User: The target is spore cortex-lytic enzyme: MNMRRRFAPPAVRLALACTLVLAGCGGPSSSFRAPSADIDCMARAMYFESIRSSRDGMIAVGSVVMNRVDSAAFPNSVCGVVSQKNQFAPGVMTKRMDSRSAPLARAAAQAVLAGERHPDIAQAMFFHAATYRAGFNNIHYVLTTGGNAFYERRRPQNVTNPRPLPPREGITRG
The starting minibinder is: MTQEEEKKFFDEFYEKYGDEVKELFKKGEEEKVFELLLEERKKYPDISKEFLQHIFYQFKFEFE

Folding the sequences together gives this model.
């Protein structure tokens, strides 16, 4: 007997096919349009925190920003999160984005604001440079990409990935 | 820099400022906590900002 242990209830799929639950979000014209300020703030975080040729790194940074926005422990707006003092690279809100990677960061920011997440990001709300060696016992790593190691804080007994994972790239380019 | 130096910084900071840090988080003045960490880091220039960010969030989730 082949037990897959996966269970996919048909009613759930039919409920998702009834995307008409989202009919209320079908506001008239531009009801879904990311504000230009949100795009700029998100793109800045991506540009200054990731290796600039890494889309995966940019999407992962943006996923962390959105996980923070969704948490009561952080500001509830993109610009609020990115502008928190001492949380992102110095000058994140003021430095020029004057390399050819700026359009790439803006495109990645639009994708995240439209709902894209790094598939491995889980609930990570933190990251550090991949070259930094953390000595804490409450770090559960989920992803290394774009020069950063991304992690969740967990009680020590719940940590199963205590070391940074091998780097991965090219996941988000479908 | 070593993990022993990081532990020494943490223990000394907590002993000196732990009660003040707790009150600052209760007042919603968490930016002042990071300013205290940065000021104390001047005595330990090899302490990374990544370390300061990590212990900031340890305090935040302990005291909020």
């Amino acid at each position: 007997m082949n037990m897959r242990r996966r269970f996919a209830p048909p009613a759930v799929r039919l409920a998702l096919a009834c995307t008409l639950v989202l009919a209320g979000c079908g506001g008239p014209s531009s009801s879904f349009r990311a504000p230009s300020a949100d795009i700029d703030c998100m793109a800045r975080a991506m540009y200054f925190e990731s290796i600039r040729s890494s889309r995966d790194g940019m999407i992962a940074v943006g996923s962390v920003v959105m996980n923070r926005v969704d948490s009561a422990a952080f500001p509830n707006s993109v610009c609020g999160v990115v502008s928190q003092k001492n949380q992102f690279a110095p000058g994140v809100m003021t430095k020029r984005m004057d390399s050819r990677s700026a359009p790439l960061a803006r495109a990645a920011a639009q994708a995240v604001l439209a709902g894209e997440r790094h598939p491995d990001i889980a609930q990570a709300m933190f990251f550090h440079a991949a070259t930094y060696r953390a000595g804490f016992n409450n770090i559960h790593y989920v992803l290394t990409t774009g020069g950063n190691a991304f992690y969740e804080r967990r009680r020590p007994q719940n940590v199963t990935n205590p070391r940074p994972l091998p780097p991965r790239e090219g996941i988000t380019r479908g | 820099m070593t993990q022993e130096e990081e532990k020494k910084f943490f223990d000394e900071f907590y002993e000196k400022y732990g009660d003040e840090v707790k009150e600052l988080f209760k007042k919603g003045e968490e930016e002042k906590v990071f300013e205290l960490l940065l000021e104390e880091r001047k005595k330990y220039p090899d302490i990374s900002k990544e370390f300061l960010q990590h212990i900031f969030y340890q305090f935040k989730f302990e005291f909020e």
All structures and binding outcomes here come from computed predictions, not measurements.

How is predicted binding affected by the mutations K49->R+F51->G?

Expert: Positively, and this candidate becomes the running best. Both sit in the binder's helix 3. K49 has no steady contact, whereas R49 forms a salt bridge with the target's E49, hydrogen-bonds to its Q87 backbone and rests against its F88. G51 gives up the phenylalanine's packing on target F136, which binder E6 now reaches. Arginine's reach and extra hydrogen-bond donors may help, but the two mutations can't be separated.

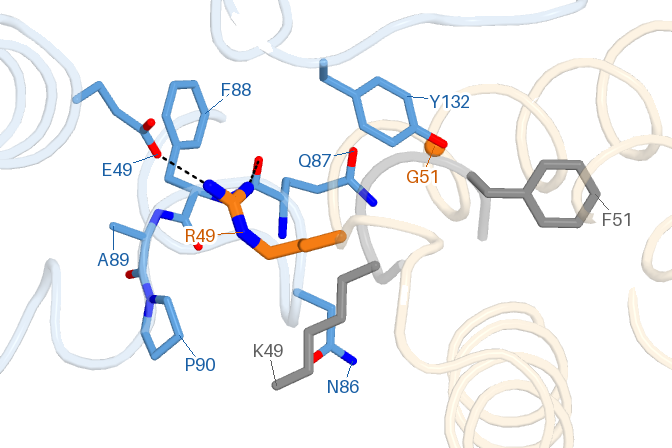
K49->R+F51->G near target E49, Q87, F88 and Y132, with old side chains gray, new ones orange and target residues blue. In every panel, a dashed line is a polar contact in that particular model; the text goes by what most predictions agree on, which may be fewer bonds.

User: Tag Y57->N+Q58->D against the running best: better, worse or tie?

Expert: Worse, by prediction, and the pose shifts. In helix 3, Y57 packs against target F74, Q87 and F126 and hydrogen-bonds to Q87; the smaller asparagine keeps only F126. D58 gains a hydrogen bond to target N138 and a salt bridge with R153, both of which glutamine only grazes. Losing the aromatic ring probably outweighs those gains.

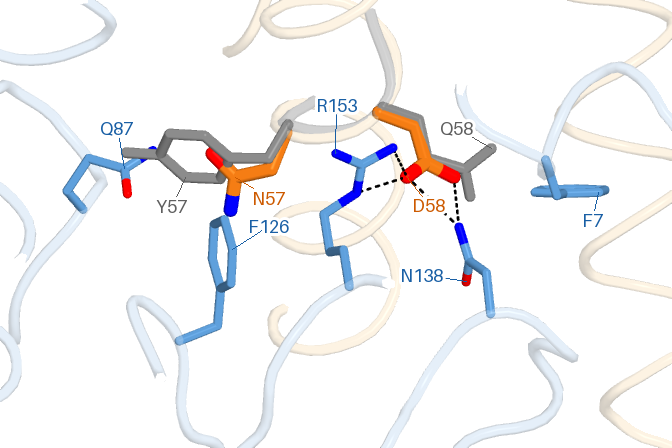
Y57->N+Q58->D near target Q87, F126, N138 and R153, with the old binder laid onto the new pose.

User: Is F34->W+Y57->N something I'd regret ordering?

Expert: Probably; predicted binding gets far worse. F34, in helix 2, lies against target N86, but this candidate has no reliable pose from which to read new contacts. Both setbacks so far remove Y57, which points suspicion there.

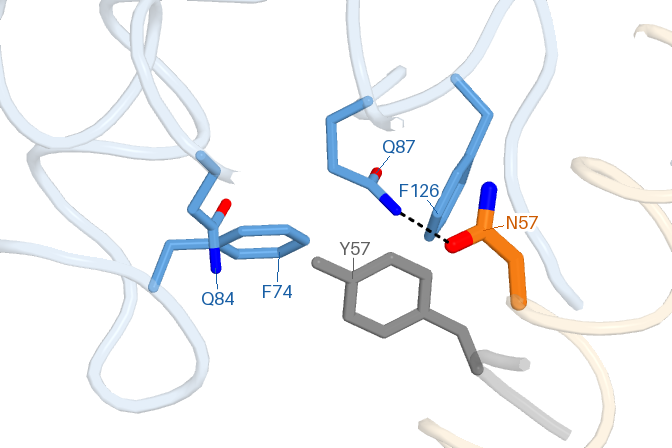
Y57->N beside target F74, Q84, Q87 and F126.

User: Quick question: does R49->K+Q53->E make it bind better?

Expert: No, it is expected to bind far worse, and no convincing pose emerges. Besides R49's contacts, the pair puts at risk Q53's hydrogen bonds from helix 3 to target R68 and Q87. Glutamate could attract R68, but cannot donate hydrogen bonds as glutamine does. The starting design holds a pose with K49, so I suspect Q53->E more.

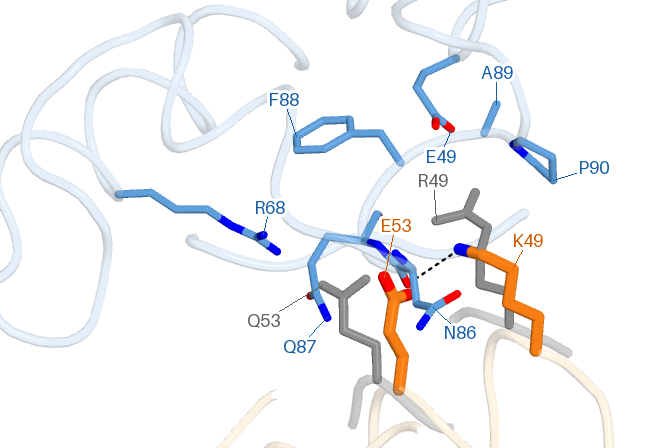
R49->K+Q53->E near target E49, R68, Q87 and F88.

User: Where does F34->W+Q58->D stand relative to the running best?

Expert: Ahead in predicted binding, so both mutations carry forward. W34 lies against target N86 as phenylalanine does, while D58 again hydrogen-bonds to N138 and pairs its negative charge with R153. That pairing is a plausible source of the gain, though neither mutation is tested alone. Each also appears in a weaker candidate with Y57->N, which strengthens the case for keeping the tyrosine.

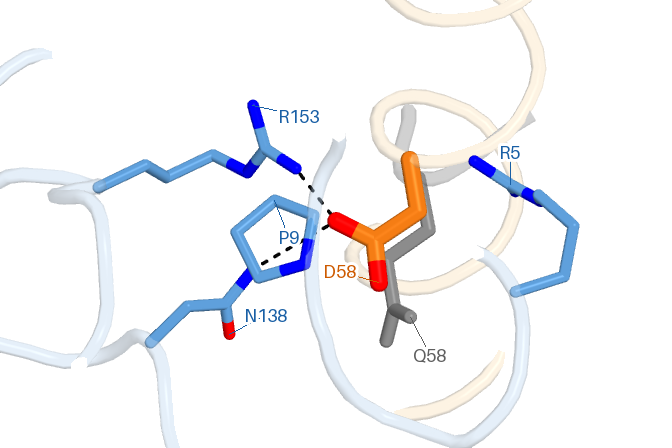
Q58->D near target N138 and R153, with the old binder laid onto the new pose.

User: Is binding better after R49->I+E62->L, or not?

Expert: Not better: the prediction is worse, with a shifted pose. In the running best, R49 hydrogen-bonds to the target's Q87 backbone, which isoleucine's side chain cannot do, and binder Q53 also loses its bond to target R68. Position 62, late in helix 3, has no steady contact either way, making position 49 the likelier cause.

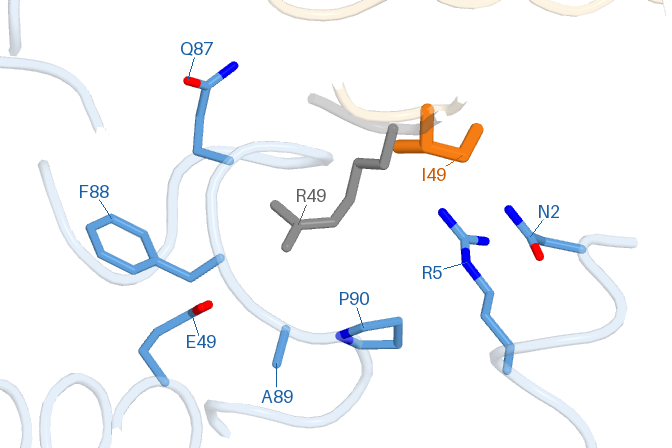
R49->I near target E49, Q87 and F88.

User: How is binding affected by S48->T?

Expert: It isn't, really, in the prediction, so S48 stays. In the loop before helix 3, serine and threonine both lie against target Y132, and the extra methyl group seems to add little.

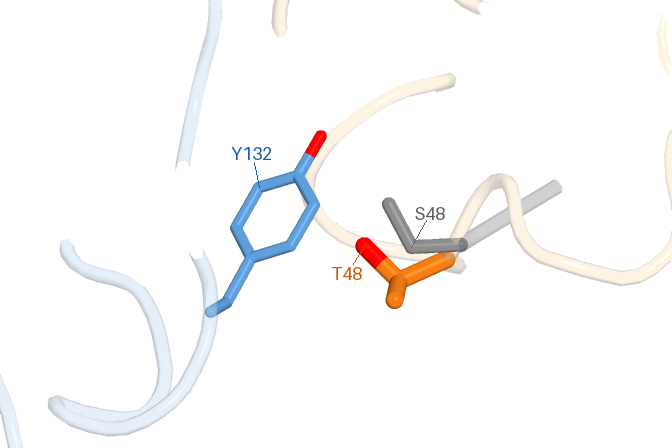
S48->T beside target Y132.

User: Better, worse or tie for F59->V+F61->K?

Expert: A predicted tie, so neither is kept. Both are in helix 3, where neither F59 nor V59 holds a target contact. K61 loses the phenylalanine's packing on target A73 and R153, while binder Y57 picks up contact with R153. F61's packing therefore looks dispensable, or at least replaceable.

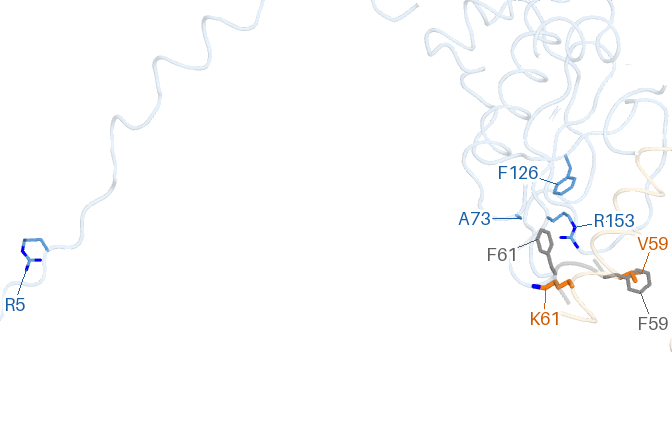
F59->V+F61->K near target A73, F126 and R153.

User: Would I regret ordering D11->H+G51->D?

Expert: Probably; modelled binding is far worse, with no dependable pose. D11, in helix 1, has no lasting target contact, while G51 just brushes target Y132 and F136. Aspartate may put an unpartnered charge against those rings. Size alone is a weak explanation, since the starting design fits phenylalanine here, and H11 could also contribute.

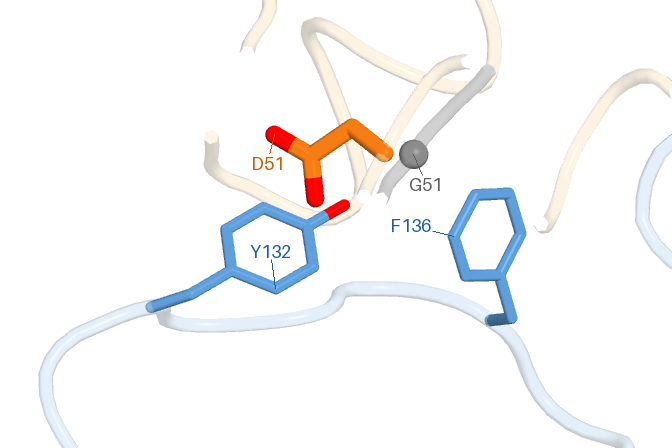
G51->D near target Y132 and F136, with the variant laid onto the earlier design's pose.

User: Does L38->I+R49->E improve binding?

Expert: No, it is predicted to bind worse, and the pose moves. Leucine and isoleucine at 38, in helix 2, both only skim target N86. Glutamate at 49 loses the bond to the target's Q87 backbone, and the binder Q53 bond to target R68 goes too. A negative charge may be unwelcome near the target's own E49, though the mutation isn't isolated.

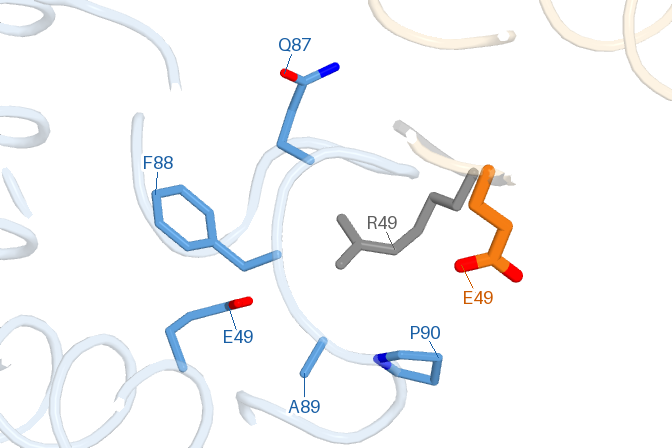
R49->E near target E49, Q87 and F88.

User: Where does Y14->M+F59->L stand against the running best?

Expert: Far behind in the prediction, without a trustworthy pose. Neither Y14 in helix 1 nor F59 in helix 3 steadily touches the target, so contacts don't explain it. Valine at 59 is tolerated in an earlier candidate, so Y14 may be supporting the binder's own fold.

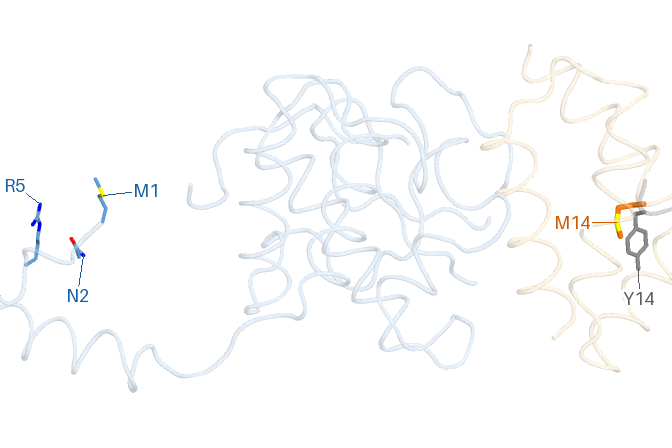
Y14->M with target M1, N2 and R5.

User: Is binding better after Q53->S+H54->G, or not?

Expert: No, computed binding is far worse, and the complex can't be placed with confidence. Q53 hydrogen-bonds to target R68 and the N86 and Q87 backbone. Next to it, H54 packs against target F136, I139, Y151 and R153 and hydrogen-bonds to N138 and Y151. Serine likely falls short of glutamine's partners, while glycine removes the ring and may loosen the helix. Either could account for the drop.

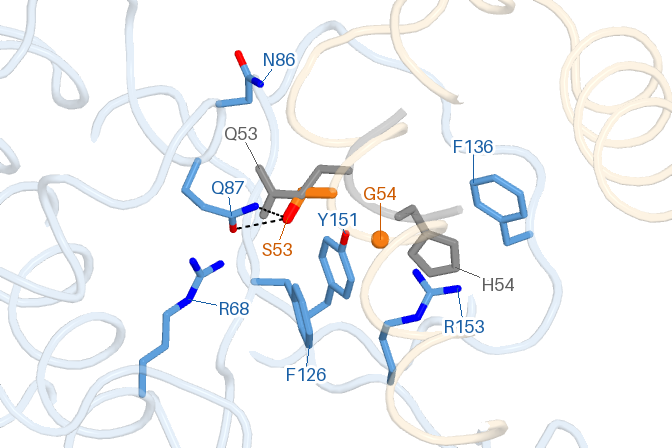
Q53->S+H54->G near target R68, Q87, F136 and Y151.

User: What do K7->I+R49->Q do to binding?

Expert: Very little, by prediction, so the running best stands. In helix 1, I7 adds packing on target G135 and F136, where lysine has no steady contact. Q49 trades the Q87 backbone bond for a faint touch on target N86. As the pose shifts, binder H54 gains bonds to target R153 and Q53 loses its bond to R68, so gains and losses may cancel.

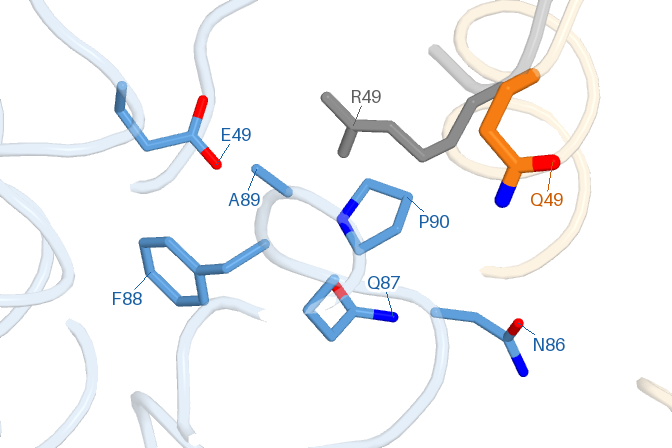
R49->Q near target E49, N86, Q87 and F88.

User: Tag E62->R: better, worse or tie?

Expert: Tie, as modelled, and E62 stays. Neither side chain engages the target steadily, which probably explains why reversing the charge matters so little. Some contacts change elsewhere, including loss of binder R49's bond to the target's Q87 backbone, so that particular bond seems optional.

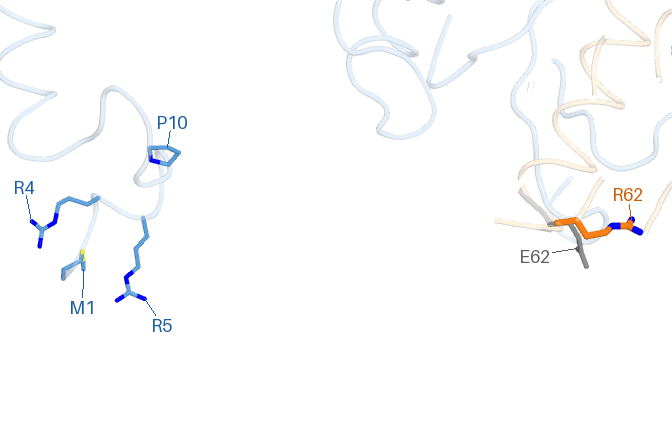
E62->R with target M1, R4, R5 and P10.

User: Is S48->P one I'd regret ordering?

Expert: No, it improves predicted binding and becomes the running best. Proline lies against target Y132 as serine does, and binder E6 regains packing on target F136. Since threonine makes no real difference here, the benefit may come from proline stiffening the loop before helix 3, or from its ring fitting well against tyrosine.

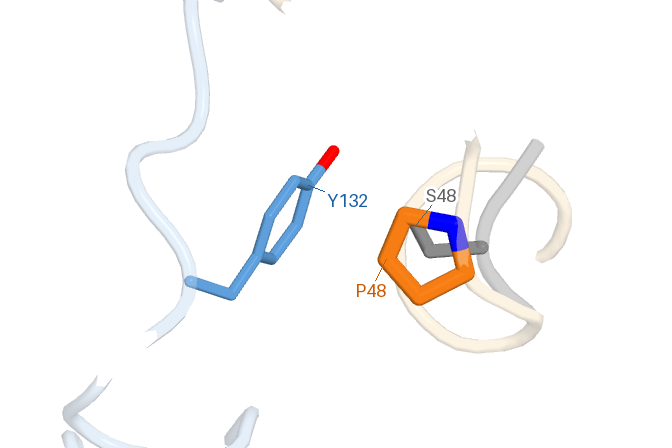
S48->P beside target Y132.

User: Does R49->Q on its own make it bind better?

Expert: No, predicted binding stays about the same, so R49 is kept. Arginine now hydrogen-bonds to target N86; glutamine rests against N86 and bonds to the backbone of N86 and F88. A positive charge thus seems unnecessary here. Both can donate hydrogen bonds, unlike the isoleucine and glutamate in weaker candidates.

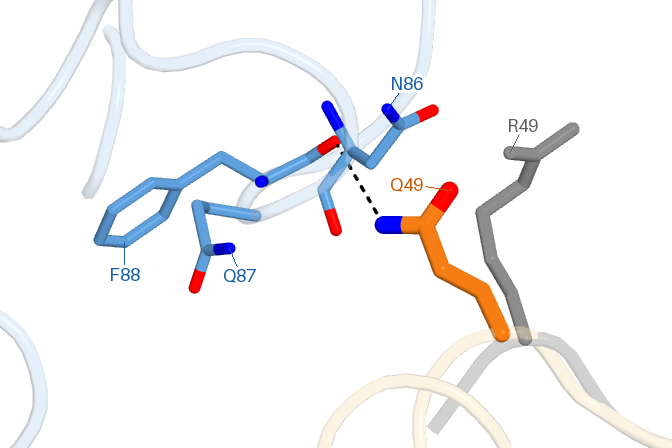
R49->Q near target N86, Q87 and F88.

User: Which design is best overall, and what does this target want from a binder?

Expert: The best carries F34->W+S48->P+K49->R+F51->G+Q58->D, with a confidently modelled interface and far better predicted binding than the start.

Its sequence is: MTQEEEKKFFDEFYEKYGDEVKELFKKGEEEKVWELLLEERKKYPDIPREGLQHIFYDFKFEFE

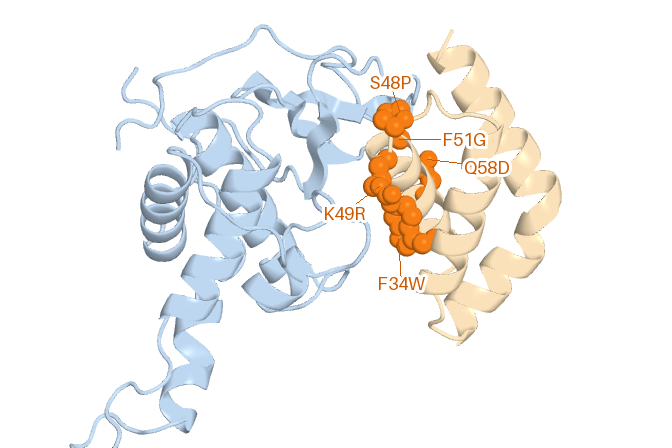
The whole final complex, with the target pale blue, the binder pale orange and side chains that differ from the start as orange spheres.

The predictions favor an interface carried by the binder's helix 3. They favor glutamine at 53 for hydrogen bonds to target R68 and Q87, histidine at 54 for packing and bonding around target F136, N138 and Y151, and tyrosine at 57 against target F74, Q87 and F126. Aspartate at 58 complements target R153, and a long hydrogen-bond donor at 49, arginine or glutamine, suits the target's N86 to F88 loop.

Around that core, proline at 48 against target Y132 is the one gain traced to a single mutation. Glycine at 51 and tryptophan at 34 each arrive with a partner, so their own worth is uncertain. Positions 61 and 62 look tolerant.

The predictions argue against shrinking Y57, replacing Q53 or H54, placing an acid at 49 or 51, or putting isoleucine at 49, though all these warnings rest on paired mutations. They also suggest care with residues such as Y14, which may matter without steadily touching the target.